The starting design is a 63-residue minibinder against the bacterial ribosomal RNA large subunit methyltransferase H.

Target sequence: MYRFSIVAVGRLPAPLRAAADHYRRRLSQLAAVREIEVREAAGPSPETAAERERVRTDESARVLRATPKGAFRVLVDPRGTLLASEALAAHLDRWGMAGRSDIAWLIGGSEGFSREMPEAVDFVWSLSPLTFPHSLARVIVYEQLYRALKILRGEPYHK

Starting design: MTIEEKIEFYEYALKFIDEYIKKHGKAPAIPSTNFDPGEELPPYATKEHLEAKLAKYKAKLAQ

Backbone model:
Amino acid sequence: MYRFSIVAVGRLPAPLRAAADHYRRRLSQLAAVREIEVREAAGPSPETAAERERVRTDESARVLRATPKGAFRVLVDPRGTLLASEALAAHLDRWGMAGRSDIAWLIGGSEGFSREMPEAVDFVWSLSPLTFPHSLARVIVYEQLYRALKILRGEPYHK
Amino acid sequence: MTIEEKIEFYEYALKFIDEYIKKHGKAPAIPSTNFDPGEELPPYATKEHLEAKLAKYKAKLAQ
Repeated sequence: MYRFSIVAVGRLPAPLRAAADHYRRRLSQLAAVREIEVREAAGPSPETAAERERVRTDESARVLRATPKGAFRVLVDPRGTLLASEALAAHLDRWGMAGRSDIAWLIGGSEGFSREMPEAVDFVWSLSPLTFPHSLARVIVYEQLYRALKILRGEPYHK
Repeated sequence: MTIEEKIEFYEYALKFIDEYIKKHGKAPAIPSTNFDPGEELPPYATKEHLEAKLAKYKAKLAQ
């Protein structure tokens, strides 16, 4: 049985919360699922490259502190590997077979993660060739995990 | 999800796409999401796809 911890920066606006909860409920029928929200870095929106990197470093540290000890860490980040749904399912299967079924899915804020964050995790997964808001990422992650588990179970959903 | 919740989701996603185009000068590539069973989707949603979905759900609400 997989255990998924979605560790994410910030709150979801109501429409995205409804969408995320739709897929979270479906995913919870197939895995043990929890969501851990961490706060965004305090202060005004960053305007310089240095300010943006300070936000990234702060939020990266918050995510790591909130990540369950011993969990296999998947960073959701554009620097990672793009995966078709079948490939994501294959990764989940291989990790589960290797005893890594307690998996944390790390989703950043609007500035993304620090430059060094990929070195602190076990796998880096890219959802898209382009960067987009963290709040859409959470909905997509829940949907893609549900899709991947349906593939592994041979159940209709994926086309 | 209710029809109203689906409408709110697609409105938010379209607002994000418009803001992204304004900032970056090109459309984002967003993985597709489907709330209707059996519907085929491209791997990445376009603005036109999201607009079609929004129109579909608004029409259903008006019935």

The binder's first helix lays E5, E8, F9 and Y12 against the target's P13 to A19 stretch, while its F16 meets target F132, P133 and L136. From the binder's loops, M1 and F35 both reach target A19 and H22, and the backbone of N34 hydrogen-bonds to target Y23. Every structure and effect described here is predicted; none is measured. Each design mutates the best binder so far, called the template.

## Design 1: N34P

Predicted affinity rises with N34P, and this design becomes the template. Proline keeps the backbone hydrogen bond to target Y23 and adds contact with target E143, although binder F16 loses target L136. Its ring restricts the backbone, which may hold the loop in a suitable shape.

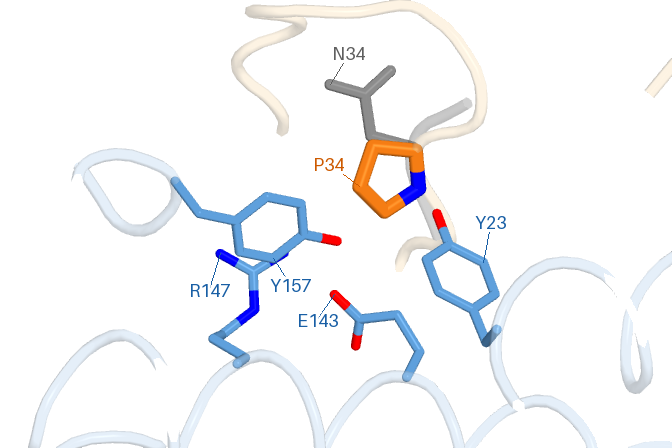
N34P, with the old side chain gray, the new one orange, and target Y23, E143, R147 and Y157 blue. Only one of the repeated predictions is pictured each time, with dashes for its possible hydrogen bonds; the discussion ignores those that don't recur across predictions.

## Design 2: T33F

T33F is expected to enhance affinity and is carried forward. Threonine at this loop position touches only target Y23, whereas phenylalanine also reaches L136, V139 and I140. Binder P34 trades target E143 for Y157, and binder A29 loses target S128 and P129. Covering the hydrophobic patch probably outweighs those losses.

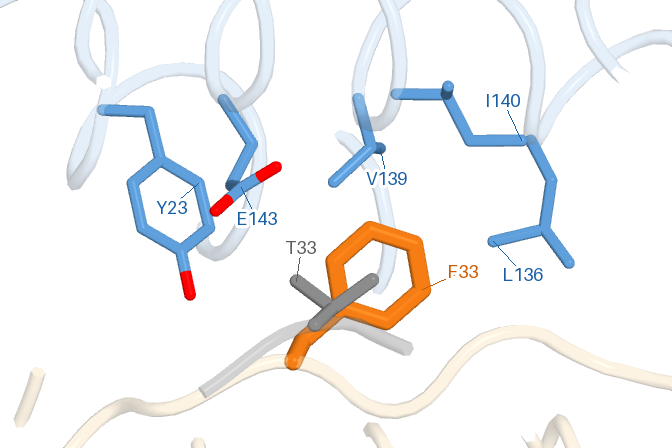
T33F among target Y23, L136, V139, I140 and E143.

## Design 3: F9L

With F9L, predicted affinity falls sharply. The phenylalanine in the first helix lies against target L16, A19 and L136; leucine keeps only A19 of these and picks up P15. Binder P34 also loses target Y23 and Y157. The smaller side chain seems unable to span the same surface.

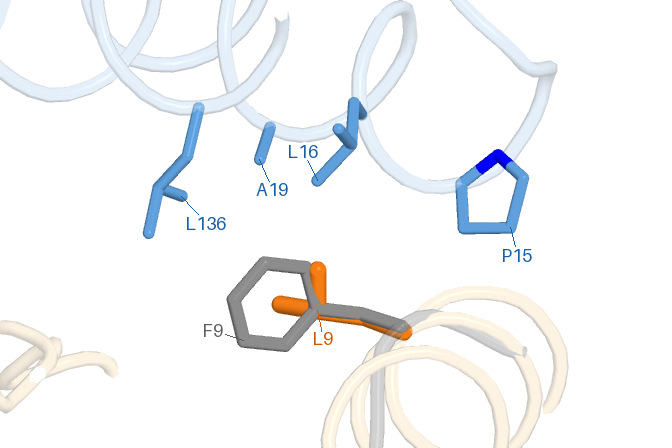
F9L beside target P15, L16, A19 and L136.

## Design 4: P34Y

The P34Y design is far less likely to bind, by the model. The template's proline touches target Y157 and hydrogen-bonds through its backbone to Y23. The variant cannot be placed reliably on the target, so there are no new contacts to explain the result.

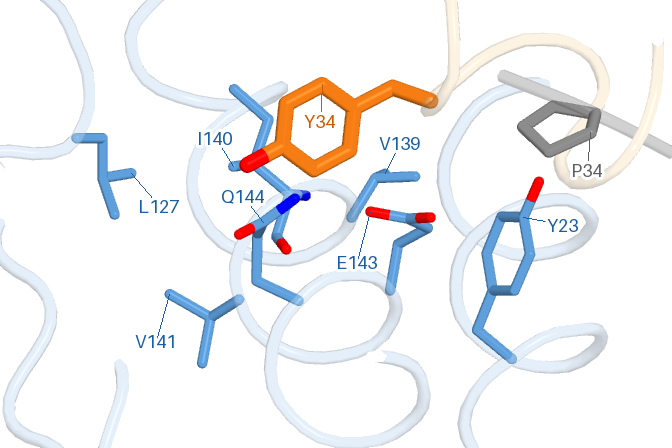
P34Y laid onto the template's pose, with target Y23, L127, V139, I140, V141, E143 and Q144.

## Design 5: F33L

F33L leaves predicted affinity about level, so the template keeps phenylalanine. Leucine retains target V139 and I140, gives up Y23 and L136, and adds E143. New hydrogen bonds from binder Y20 and A29, to target T131 and S128 respectively, may compensate. A sizeable hydrophobic side chain appears sufficient here, even without a ring.

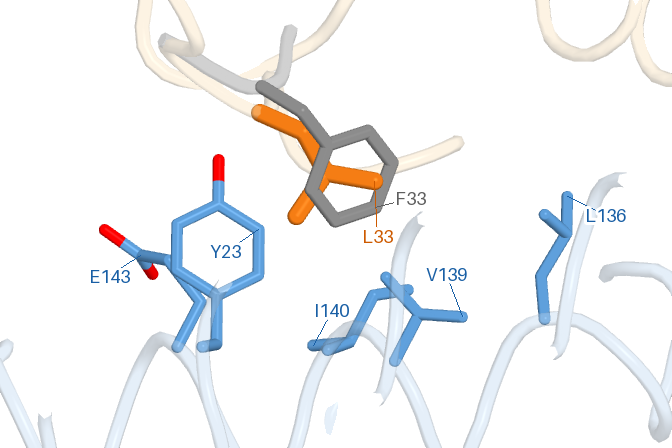
F33L with target Y23, L136, V139, I140 and E143.

## Design 6: M1L

Predicted affinity decreases greatly with M1L. At the binder's N-terminus, methionine and leucine both touch target A18, A19 and H22, so the contacts do not account for the drop. The flexible, unbranched methionine may simply fit this surface better.

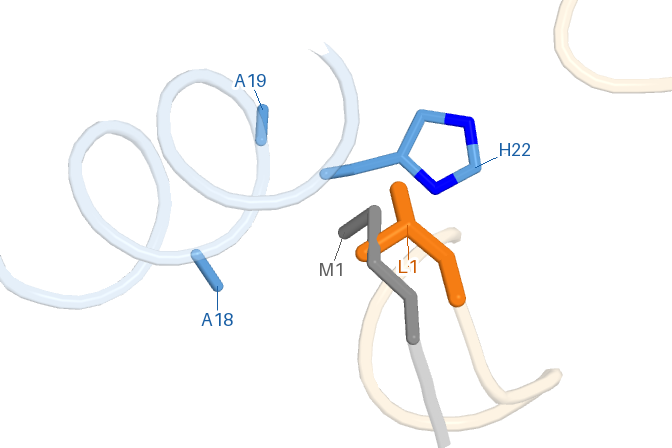
M1L next to target A18, A19 and H22.

## Design 7: F35Q

F35Q makes the design much less likely to bind, by the model. The loop phenylalanine rests against target A19, H22 and Y23, while the glutamine variant has no dependable placement. A polar amide is plausibly a poor substitute on this largely aromatic surface.

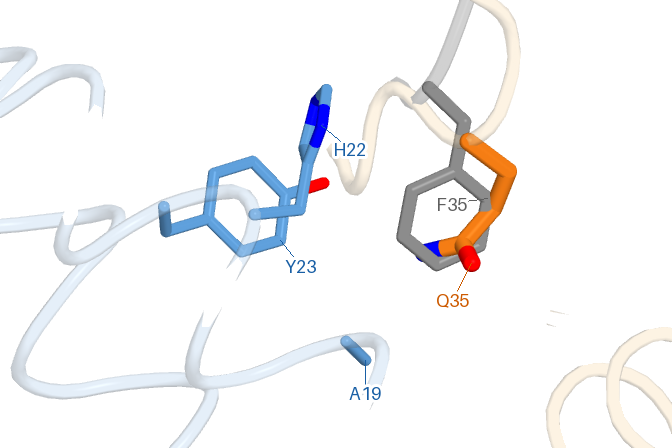
F35Q with target A19, H22 and Y23.

## Design 8: A13M

With A13M, predicted affinity increases, and the mutation joins N34P+T33F in the template. Alanine in the first helix makes no consistent contact, but methionine reaches target L136. The longer nonpolar side chain likely extends coverage of the patch that binder F33 occupies.

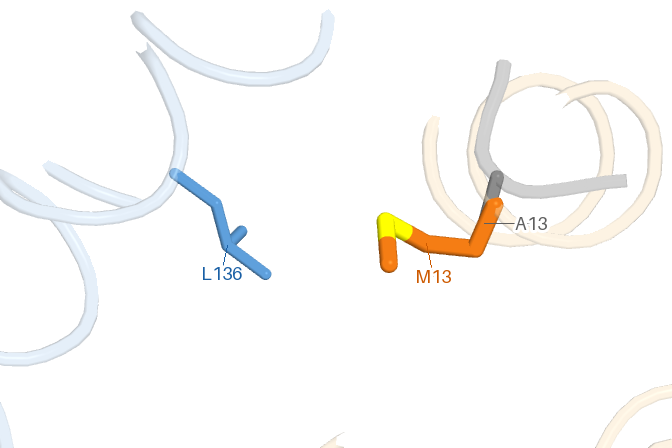
A13M and target L136.

## Design 9: P34Y

On the template that now carries M13, P34Y is expected to reduce affinity. Tyrosine preserves the backbone hydrogen bond to target Y23 but loses Y157, and binder P31 exchanges target I140 for F132. Gains at binder F9 and M13 do not rescue it. Both tests suggest that proline's compact, constrained shape suits this loop.

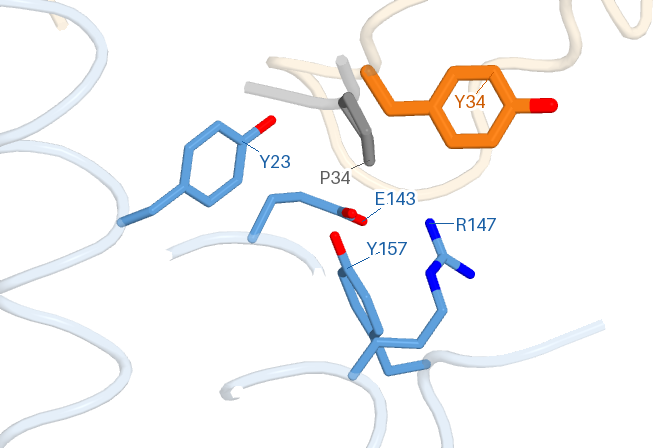
P34Y beside target Y23, E143, R147 and Y157.

## Design 10: E5T

Predicted affinity falls with E5T. Glutamate in the first helix leans on target A18, which threonine only grazes, and binder Y44 loses target L130. Shorter reach may be responsible, along with the lower helix propensity of a beta-branched residue.

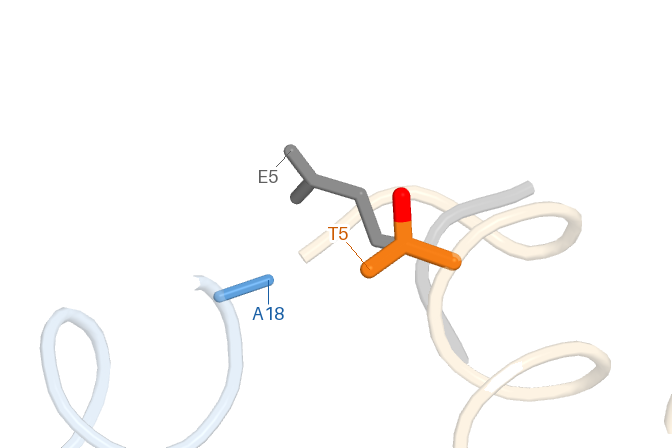
E5T and target A18.

## Design 11: F16Y

The F16Y design is about as likely to bind as the template, by the model, and is not kept. Either ring extends from the first helix to target F132 and P133. Tyrosine adds a hydrogen bond to the backbone of target T131, perhaps just repaying the cost of taking its hydroxyl out of water.

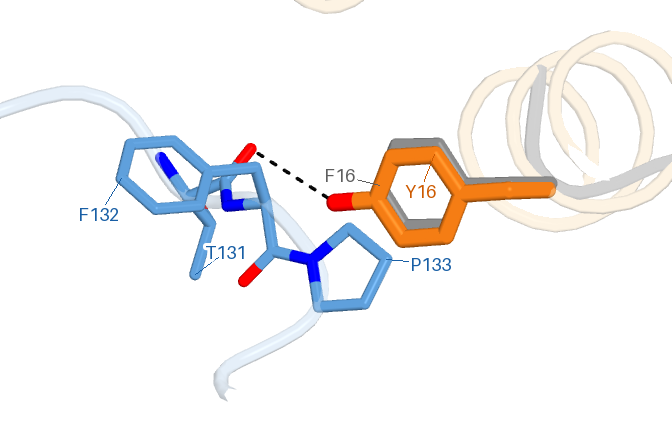
F16Y with target T131, F132 and P133.

## Design 12: F9M

F9M is expected to reduce affinity substantially. Phenylalanine sits against target L16 and A19, while methionine merely brushes these and P15. Elsewhere, binder Y12 and A29 gain hydrogen bonds as Y20 and Y44 lose contacts. Together with F9L, this suggests that position 9 needs the broad ring as well as hydrophobicity.

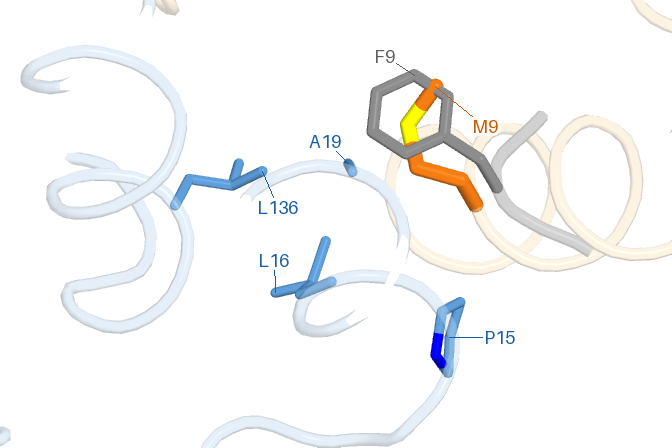
F9M near target P15, L16, A19 and L136.

## Design 13: E8W

Predicted affinity decreases with E8W. Glutamate in the first helix touches target P15, and tryptophan adds L16, but the binder shifts on the target. Binder Y12 loses target P13 and P15, even as binder F9 gains target L136 and V139. The bulky indole may disturb more than it contributes.

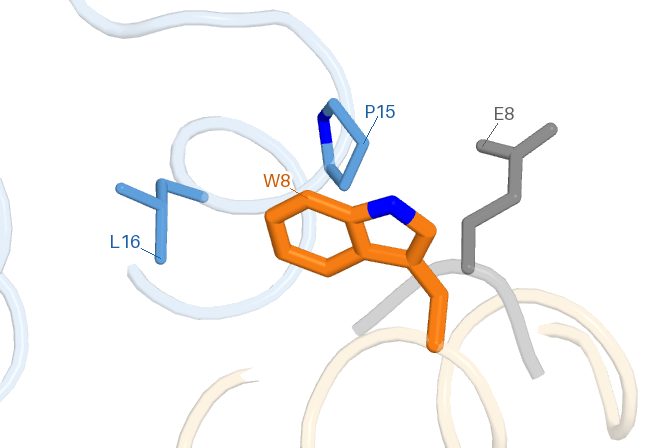
E8W beside target P15 and L16.

## Design 14: F33T

When F33T restores the starting threonine, predicted affinity falls steeply. The side chain keeps target Y23 but loses L136, V139, I140 and E143. New contacts from binder A29 and I30 apparently cannot replace a large nonpolar group on this patch, in agreement with design 2.

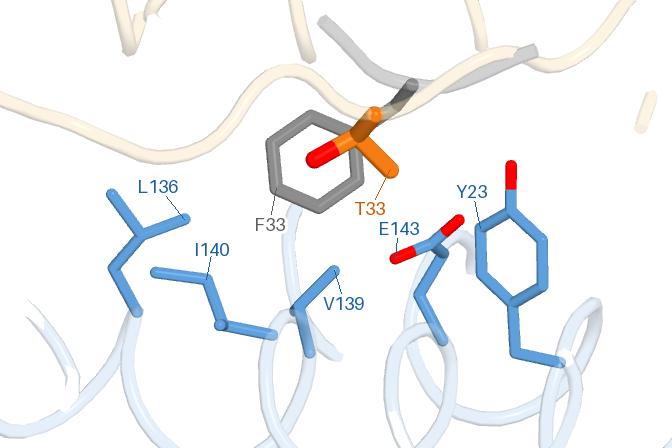
F33T among target Y23, L136, V139, I140 and E143.

## Design 15: E8M

E8M makes little difference to predicted affinity, and glutamate stays. Both residues touch only target P15. The charge therefore seems dispensable, with a slender side chain accommodated better than tryptophan.

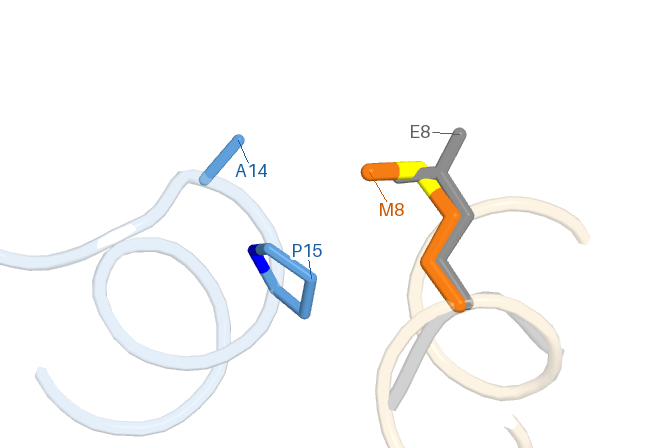
E8M with target A14 and P15.

## Design 16: F33G

By the model, the F33G design is far less likely to bind. Glycine retains none of phenylalanine's contacts with target Y23 and the helix from L136 to E143. Its binder neighbours suffer too: P34 loses target Y157 and F35 loses target H22. Removing the side chain probably both uncovers the patch and loosens the loop.

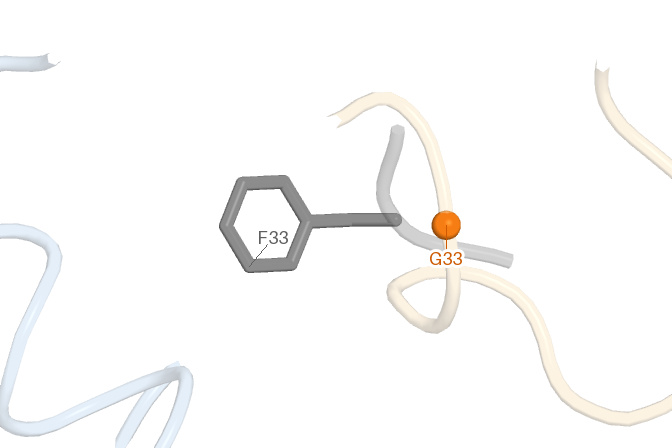
F33G with the template laid onto the new pose and no target residue near enough to draw.

## Design 17: M1V

M1V brings a large decrease in predicted affinity. Valine keeps target H22 but loses A18 and A19. Binder F33, P34 and F35 also shed contacts, while F9, M13 and P31 gain some. Since leucine fares poorly too, the position seems to prefer a long, unbranched side chain.

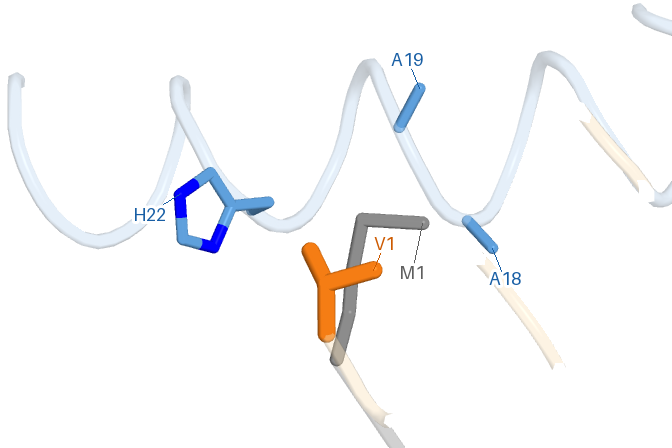
M1V next to target A18, A19 and H22.

## The final design and what the target wants

The best of the series is design 8, carrying N34P+T33F+A13M. By the model, it is far more likely to bind than the starting design, and its interface is predicted with confidence.

Final design: MTIEEKIEFYEYMLKFIDEYIKKHGKAPAIPSFPFDPGEELPPYATKEHLEAKLAKYKAKLAQ

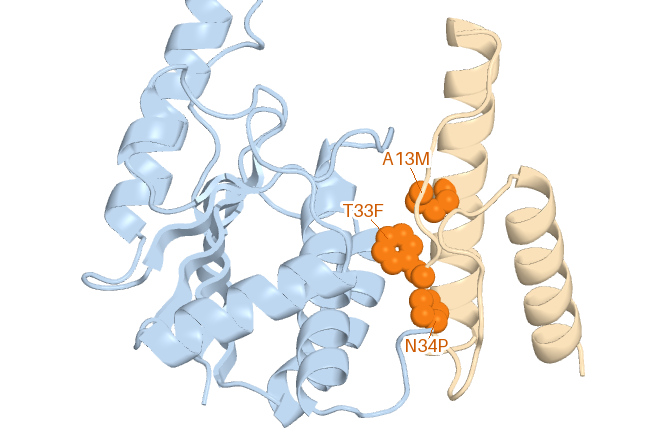
The final complex, with the target pale blue, the binder pale orange, and side chains that differ from the start as orange spheres.

The predictions favor a binder that covers the hydrophobic patch at target L136, V139 and I140. That calls for phenylalanine or leucine at binder position 33, helped by methionine at 13. Beside target Y23, they favor proline at binder position 34 and phenylalanine at 35. Along the target helix bearing L16, A19 and H22, they prefer phenylalanine at binder position 9 and methionine at 1, where even the other hydrophobic residues tried are very costly.

Binder position 8 accepts glutamate or methionine, and 16 accepts phenylalanine or tyrosine, with no predicted reward for the extra hydrogen bond. The predictions argue against threonine or glycine at 33, tyrosine at 34, glutamine at 35, losing the ring at 9, branched side chains at 1, threonine at 5 and tryptophan at 8.